A phenylalanine sits in a loop between strands of the target, a DUF1311 domain-containing protein from Pseudomonadaceae. The site around it combines tyrosines and arginines with a second, acidic loop. The binder is a helical minibinder of 82 residues. Every structure described here, and every gain, loss or tie, is a computational estimate and has not been measured.

Target sequence: MKHSAGKILFAAPLILNFSICESANREGCAANESLYFSCITSRAESIRLCGAKNLPISGSAHLTYGGKVINSEKSISKPDLKYNWYSRFQTEYLRVKFLTKEISYTLYRDYDQSISKNYKYGVIEKKEGSEVSTPCEKIYKDNLTEFIKDVTCDNEDALGCRF

Starting binder sequence: NQQEQQQRRRLRQQVRRLLREVQEFIARQQQQGNNNKRIRKFQRQLRLQEKNFRLVVQGNAGPEDSQEVLEDLREIYRERRQ

Predicted complex (target, then binder):
Amino acid sequence: MKHSAGKILFAAPLILNFSICESANREGCAANESLYFSCITSRAESIRLCGAKNLPISGSAHLTYGGKVINSEKSISKPDLKYNWYSRFQTEYLRVKFLTKEISYTLYRDYDQSISKNYKYGVIEKKEGSEVSTPCEKIYKDNLTEFIKDVTCDNEDALGCRF
Amino acid sequence: NQQEQQQRRRLRQQVRRLLREVQEFIARQQQQGNNNKRIRKFQRQLRLQEKNFRLVVQGNAGPEDSQEVLEDLREIYRERRQ
């Protein structure tokens, strides 16, 4: 049965709360998405990773960084979204990579006890010949281990995907 | 005890030998003009294992960690042929 009323979406009460519907997810993601990562930088800028729950292969993911929204391509394999996870001894390096045509955006989680007992997080924006790192100051959510279960491994990176 | 210490020494010797073999492979490739993405990846992998081995030698790692480093190096060495 076809229902054009469903596309109205605003049912009168919801139109009155338009901004609430767009932010109905208290975690800053779309209503049908989960928040997998959230932090704030020293400049009070938010970094967030949102992704679909139920269709991880066919779903999309969004990295909010520096006022930008970087989307993965919708594809069966998600060729523009890759991960790495290296864990040995007292070190752990995790990467979530959004690969565009000109720029790569890497959300990183680093632990190296020989340097610090604290995890370090941030985004590395890399363009040919240049690299900018934006570290997180405070972490509100880290569910990256769950996120990467449905992401393709970057086999060209030395870190590998050893889980 | 002395047997456990001897086994650790033997494993560390095996790790050192394989680190050297991987390093020599990389050096030969670079000497032949093959310093592409693949070879640079092997070099980064080698540096990761050199760090792991320092942690093992410093005693910051568990008793089985020399074997883990050795197994990782064997994988790198196997992959060199691809």

That phenylalanine is F89, and in the starting model the binder's N52, V56, D65 and V69 gather around it. Helix 2 of the binder also meets target Y86, D112 and the acidic loop around E156, while helix 3 forms salt bridges with target R88 and R162.

If V56I is introduced into the binder, binding to the target is predicted to improve. Valine at this helix 2 position rests against target F89, and isoleucine keeps that contact with an extra carbon, perhaps fitting the ring more closely. Elsewhere, binder L48 now meets target Y93, and binder K51 meets target T91. The substitution is carried forward.

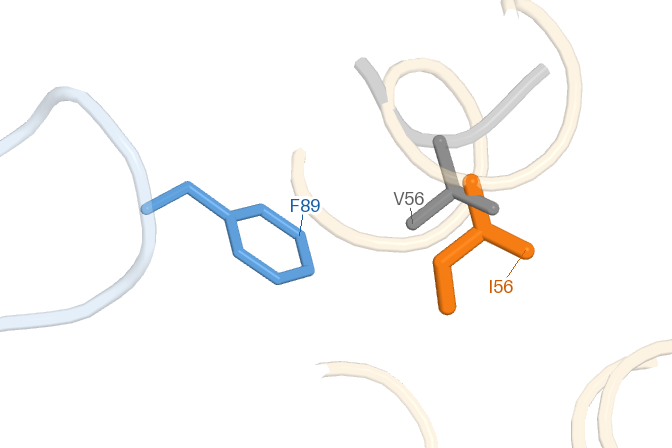
V56I beside target F89, with the old side chain in gray, the new one in orange and the target in blue. Only one of the repeated predictions is pictured each time, with dashes for its possible hydrogen bonds; the discussion ignores those that don't recur across predictions.

The thing to know about N52Q is that it greatly strengthens the modelled interaction. Asparagine, on helix 2, hydrogen-bonds to target Y86 and lies against F89. Glutamine keeps these contacts, adds hydrogen bonds to T91 and the F89 backbone, and leans on R88. This fuller engagement plausibly outweighs the contacts lost between binder K51 and target T91 and between binder V69 and target F89. The candidate becomes the best design so far.

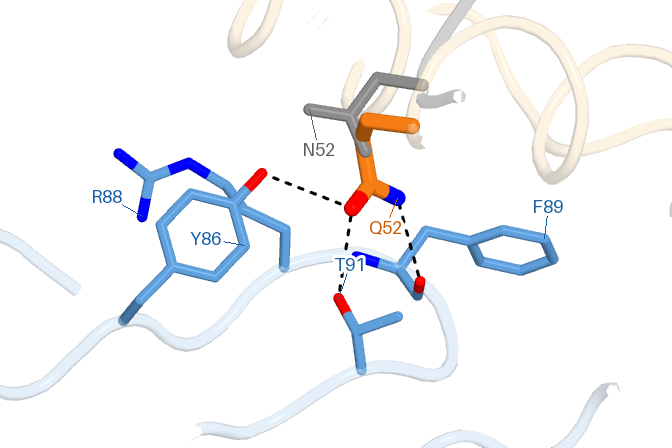
N52Q with target Y86, R88, F89 and T91.

Introducing Q52R into the binder sharply decreases its predicted affinity. The candidate cannot be placed reliably on the target, so its contacts are unknown. A likely difficulty is that arginine brings a long, positive side chain close to target R88, where glutamine offers a neutral amide. Q52 stays.

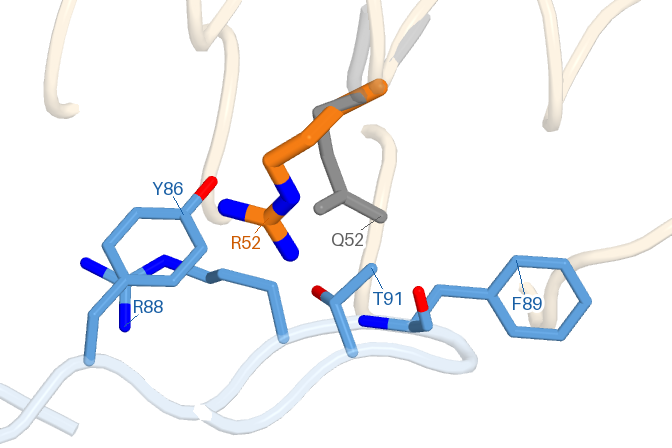
Q52R laid onto the earlier design's pose, with target Y86, R88, F89 and T91.

If K41E and Q45L are introduced together on helix 2, binding is expected to weaken. Lysine hydrogen-bonds to the backbone of target N155 and touches E156. Glutamate bonds to the A158 backbone instead, but puts its negative charge near D157. Leucine only grazes target A158 and R162, where glutamine sits firmly against A158. Either repulsion or looser packing could be responsible, and neither substitution is kept.

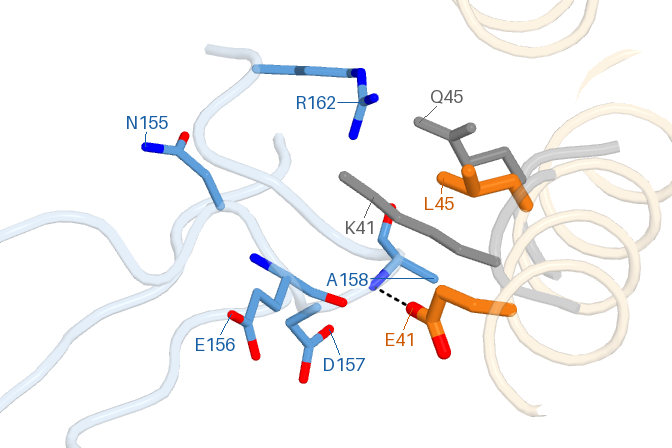
K41E and Q45L with target N155, E156, D157, A158 and R162.

The thing to know about Q52E with A61F is that the pair greatly weakens the computed interaction. No dependable arrangement of the complex emerges. Glutamate cannot donate hydrogen bonds as glutamine does, and phenylalanine may crowd the binder loop where alanine touches target F89. The two effects cannot be separated, and both substitutions are dropped.

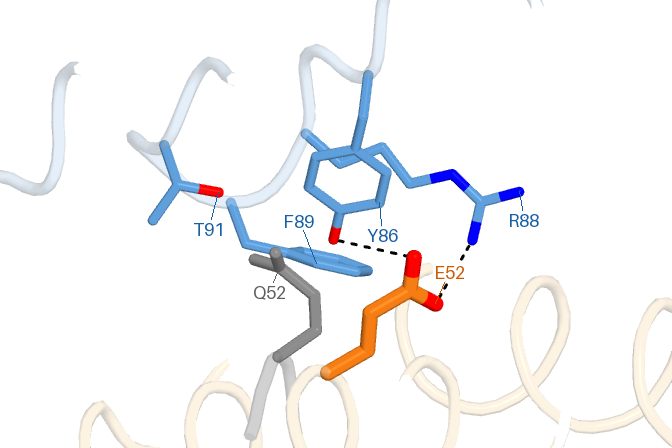
Q52E with target Y86, R88, F89 and T91.

Introducing Q52M and L55G lowers predicted affinity by a wide margin. Methionine still lies against target Y86 and T91, but makes none of glutamine's hydrogen bonds. Glycine gives up most of leucine's contact with target F89 and may also loosen helix 2. Polar and nonpolar contacts are lost together, so neither loss can take the blame alone. The candidate is set aside.

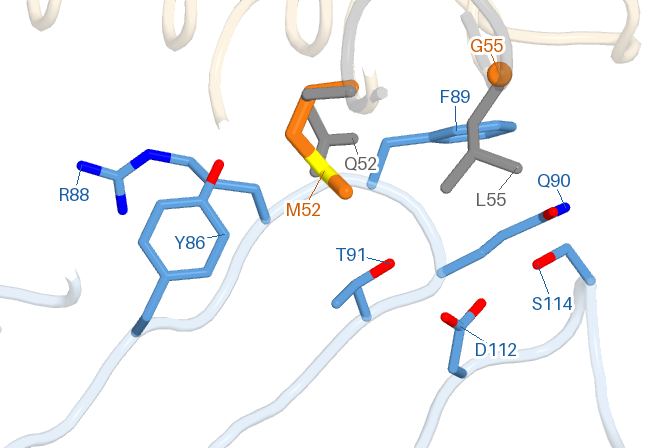
Q52M and L55G with target residues including Y86, R88, F89 and T91.

If K41Y and E68K are introduced, modelled binding improves. Tyrosine trades lysine's hydrogen bond to the target N155 backbone for broader contact along E156, D157 and A158. On helix 3, K68 rests against target R88, as the glutamate does just before the change. Binder K37 also gains a salt bridge with target E156, and binder Q45 gains hydrogen bonds to target R162 and the A158 backbone. The gains cluster around the acidic loop, although neither substitution is tested alone. Both are carried forward.

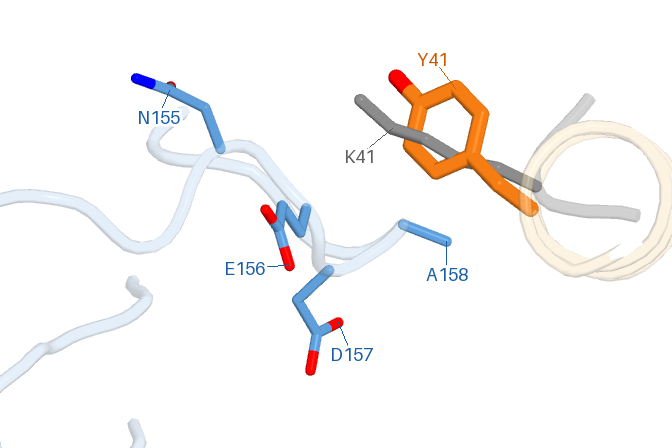
K41Y with target N155, E156, D157 and A158.

The thing to know about Q49F with D65W is that together they severely weaken the predicted interaction. In the best design so far, binder Q49 lies at the fringe of target Y86 and R162, and binder D65 touches target F89. Large aromatic rings may be hard to accommodate there, but the candidate gives no trustworthy model in which to check this. Neither is retained.

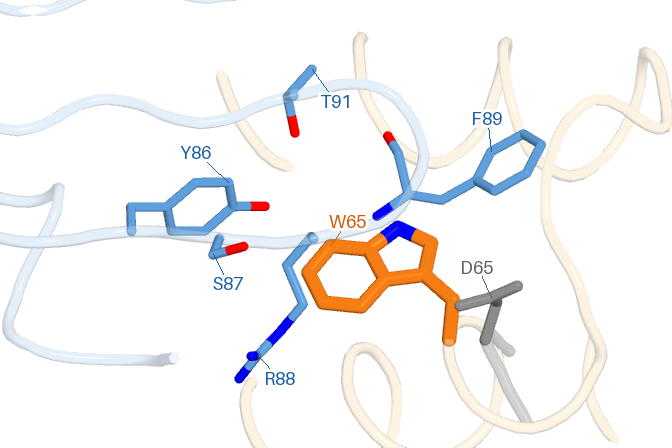
D65W laid onto the earlier design's pose, with target Y86, S87, R88, F89 and T91.

Introducing R44M leaves computed affinity about the same. Arginine at this helix 2 position only brushes target E156 and A158, and methionine only brushes A158. The positive charge appears to contribute little despite the acidic loop nearby. R44 stays.

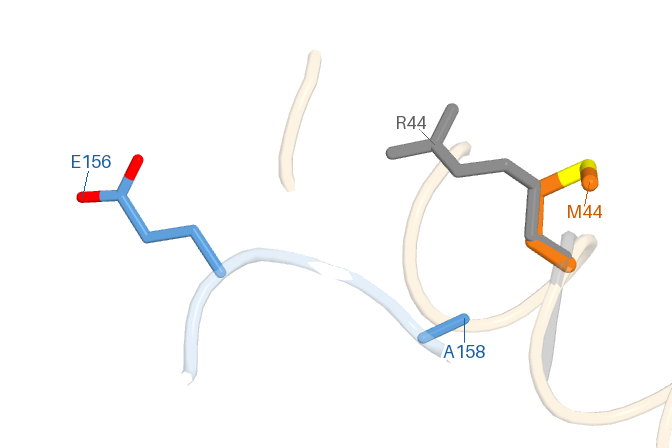
R44M with target E156 and A158.

If Q52T is introduced, binding is predicted to stay about the same. Threonine keeps the hydrogen bond to target Y86 and the contact with R88, but loses the bonds to T91 and the F89 backbone. Binder L48 gains contact with target Y93, while binder Q45 loses its bond to the target A158 backbone. A short, neutral polar residue can therefore serve here, though the contacts do not fully explain why threonine matches glutamine when asparagine, in an earlier design, falls well short. Q52 is retained.

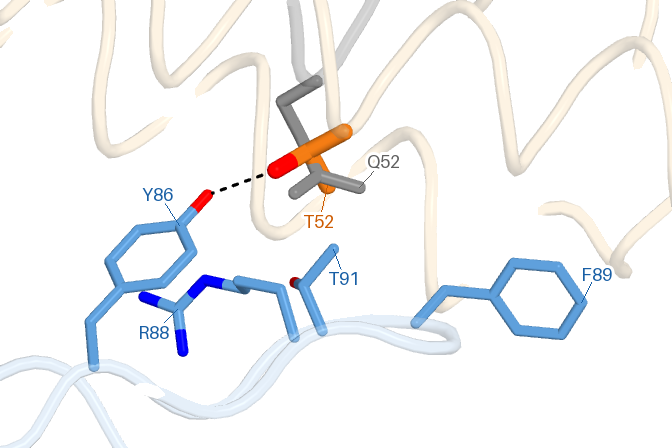
Q52T with target Y86, R88, F89 and T91.

The thing to know about L55V is that it greatly weakens the modelled interaction. Leucine makes only glancing contact with target F89, Q90, T91 and S114, yet with valine the binder's placement becomes uncertain. Such light contacts do not explain so large a loss. Valine's shorter reach may matter, and L55 stays.

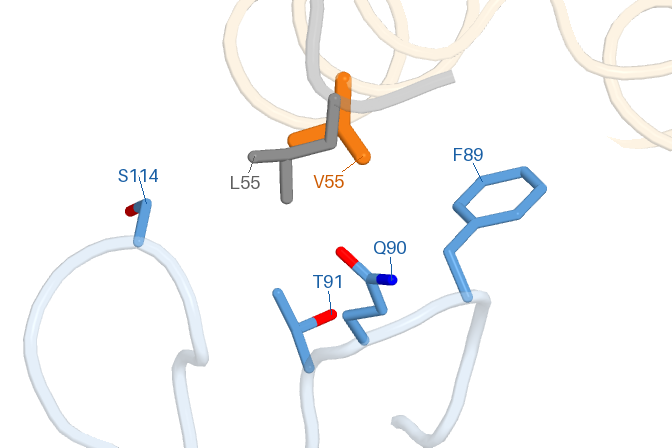
L55V with target F89, Q90, T91 and S114.

Introducing K51M and I76M steeply reduces expected affinity. Binder K51 forms a salt bridge with target D112, whereas I76, on helix 3, is only just within reach of target R162. Methionine cannot supply that salt bridge, which makes its loss a reasonable suspect. However, the substitutions come together and yield no reliable complex, so the cause remains open. Both are discarded.

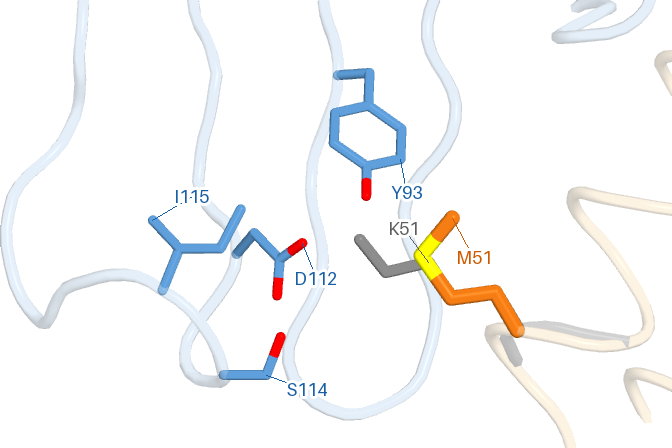
K51M laid onto the earlier design's pose, with target Y93, D112, S114 and I115.

If L55I is introduced, predicted binding hardly changes. Isoleucine settles against target F89, which leucine only skims, and binder Q52 gains packing with target Y86. Isoleucine branches near the backbone as valine does but is as large as leucine, which suggests that nonpolar bulk matters more here than branching. The best design so far keeps L55.

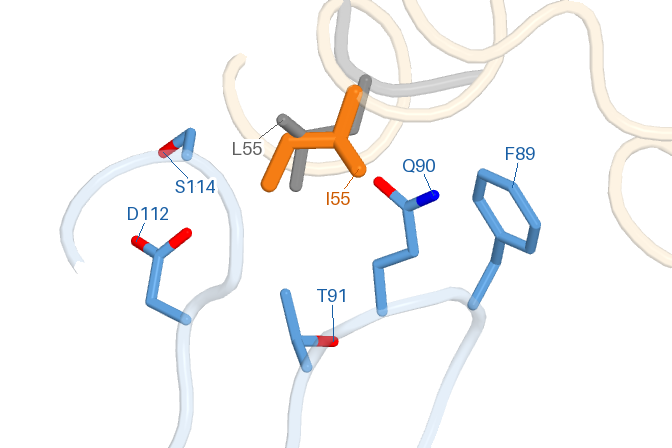
L55I with target F89, Q90, T91, D112 and S114.

The thing to know about L48I is that it leaves the strength of the computed interaction essentially alone. Leucine, on helix 2, lies against target Y86 and L159. Isoleucine keeps both and adds A158, while binder I76 makes firmer contact with target R162. This nonpolar patch seems to accept either isomer, and the added contacts bring no clear benefit. L48 stays.

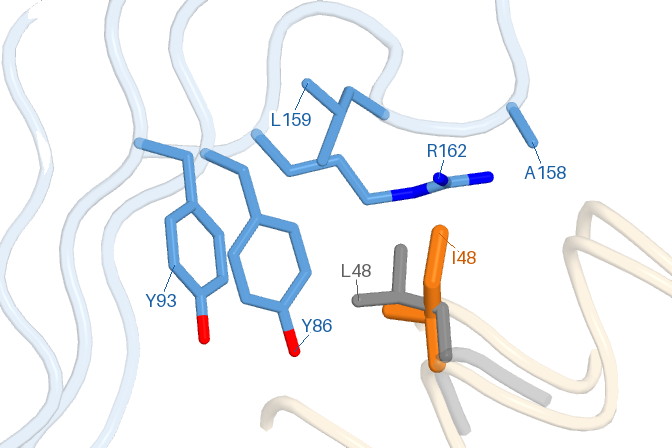
L48I with target Y86, Y93, A158, L159 and R162.

Introducing L55K causes a large fall in predicted affinity. The model no longer places the binder with any certainty. Lysine has ample length, but it substitutes a flexible, charged chain for leucine's compact hydrocarbon beside target F89. This fits the inference that the position needs both bulk and nonpolar character. The substitution is not kept.

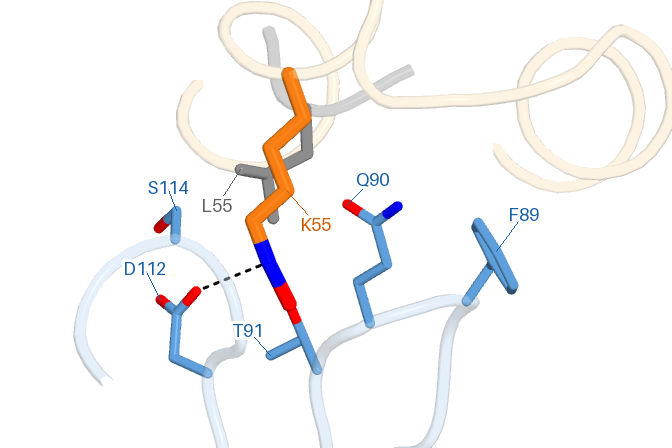
L55K with target F89, Q90, T91, D112 and S114.

If Y41K and I76K are introduced, binding is expected to weaken greatly. Returning to lysine removes the ring that lies along target E156, D157 and A158, and the other new lysine may bring positive charge near target R162. Without a credible structure for the candidate, either explanation is tentative. Y41 and I76 stay.

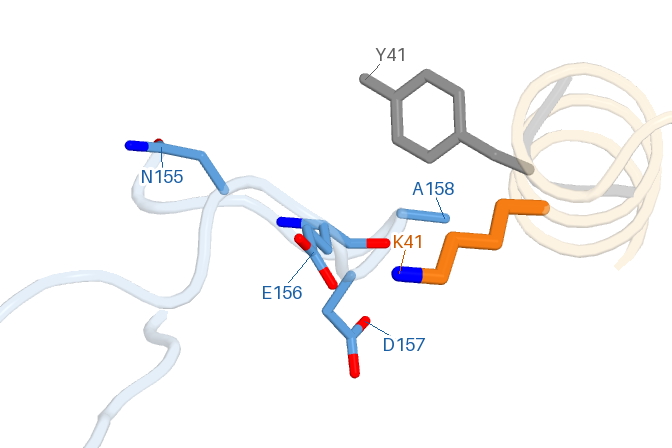
Y41K laid onto the earlier design's pose, with target N155, E156, D157 and A158.

The thing to know about R44Y with K51R is that the pair weakens the predicted interaction. Tyrosine replaces a marginal contact with packing against target A158 and L159. Arginine preserves lysine's salt bridge to target D112 and adds a hydrogen bond to S114. Binder L48 gains contact with target Y93, while binder Y41 loses contact with target E156. These mostly favorable-looking changes do not readily account for the decline. Neither substitution is adopted.

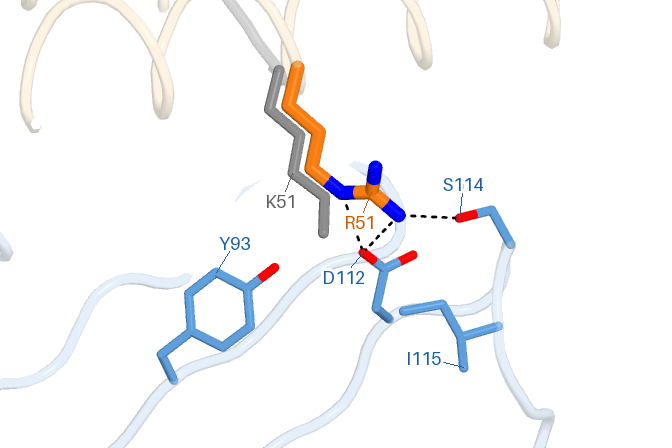
K51R with target Y93, D112, S114 and I115.

Introducing Q52Y sharply decreases modelled affinity. The candidate has no well-defined position on the target. Tyrosine can form hydrogen bonds, but its rigid ring is probably too large for the space glutamine occupies among target Y86, R88, F89 and T91. Q52 stays.

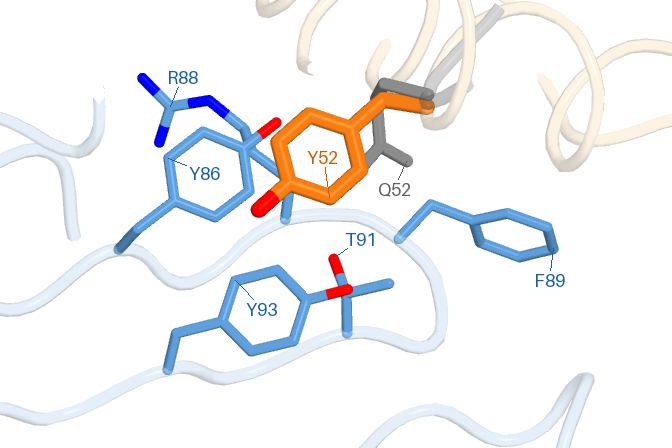
Q52Y laid onto the earlier design's pose, with target Y86, R88, F89, T91 and Y93.

The best design overall carries K41Y, N52Q, V56I and E68K. It is predicted to bind far better than the starting design, and its interface is modelled with confidence.

Final binder sequence: NQQEQQQRRRLRQQVRRLLREVQEFIARQQQQGNNNKRIRYFQRQLRLQEKQFRLIVQGNAGPEDSQKVLEDLREIYRERRQ

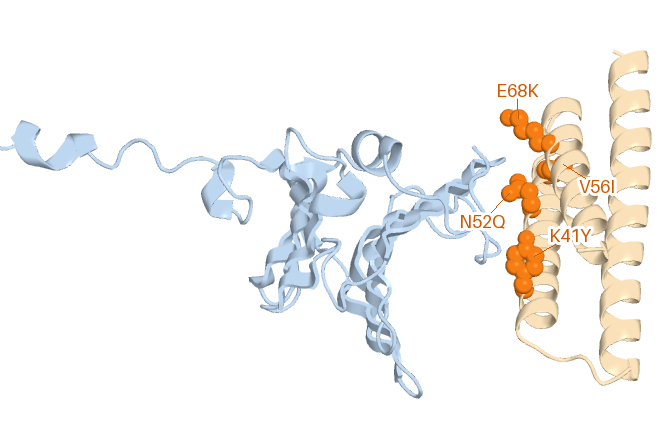
The whole final complex, with the target in pale blue, the binder in pale orange and the side chains that differ from the start as orange spheres.

The predictions favor a binder whose helix 2 spans the site from the target's F89 loop to its acidic loop. Binder position 52 is best served by a neutral side chain that hydrogen-bonds to target Y86 and lies against R88. Glutamine also reaches T91 and the F89 backbone, although threonine does about as well. Around it, the models favor isoleucine at 56 and leucine or isoleucine at 55, beside target F89, and either isomer at 48, against target Y86 and L159. Binder A61 and D65 complete the surroundings of F89.

At the acidic loop, the favored design has tyrosine at 41, a gain seen together with lysine at 68 against target R88. Binder Q45 hydrogen-bonds to target R162 and the A158 backbone. Salt bridges join binder K37 to target E156, binder K51 to target D112, and binder D72 to target R88 and R162.

The clearest things to avoid are arginine or tyrosine at 52 and valine or lysine at 55. Paired substitutions warn less specifically against glutamate or methionine at 52, glycine at 55, an acid at 41, removal of the charge at 51, lysine at 76, and large rings at 44, 49, 61 or 65. Additional contacts alone do not ensure better predicted binding, and the size and charge of each side chain appear to matter at least as much.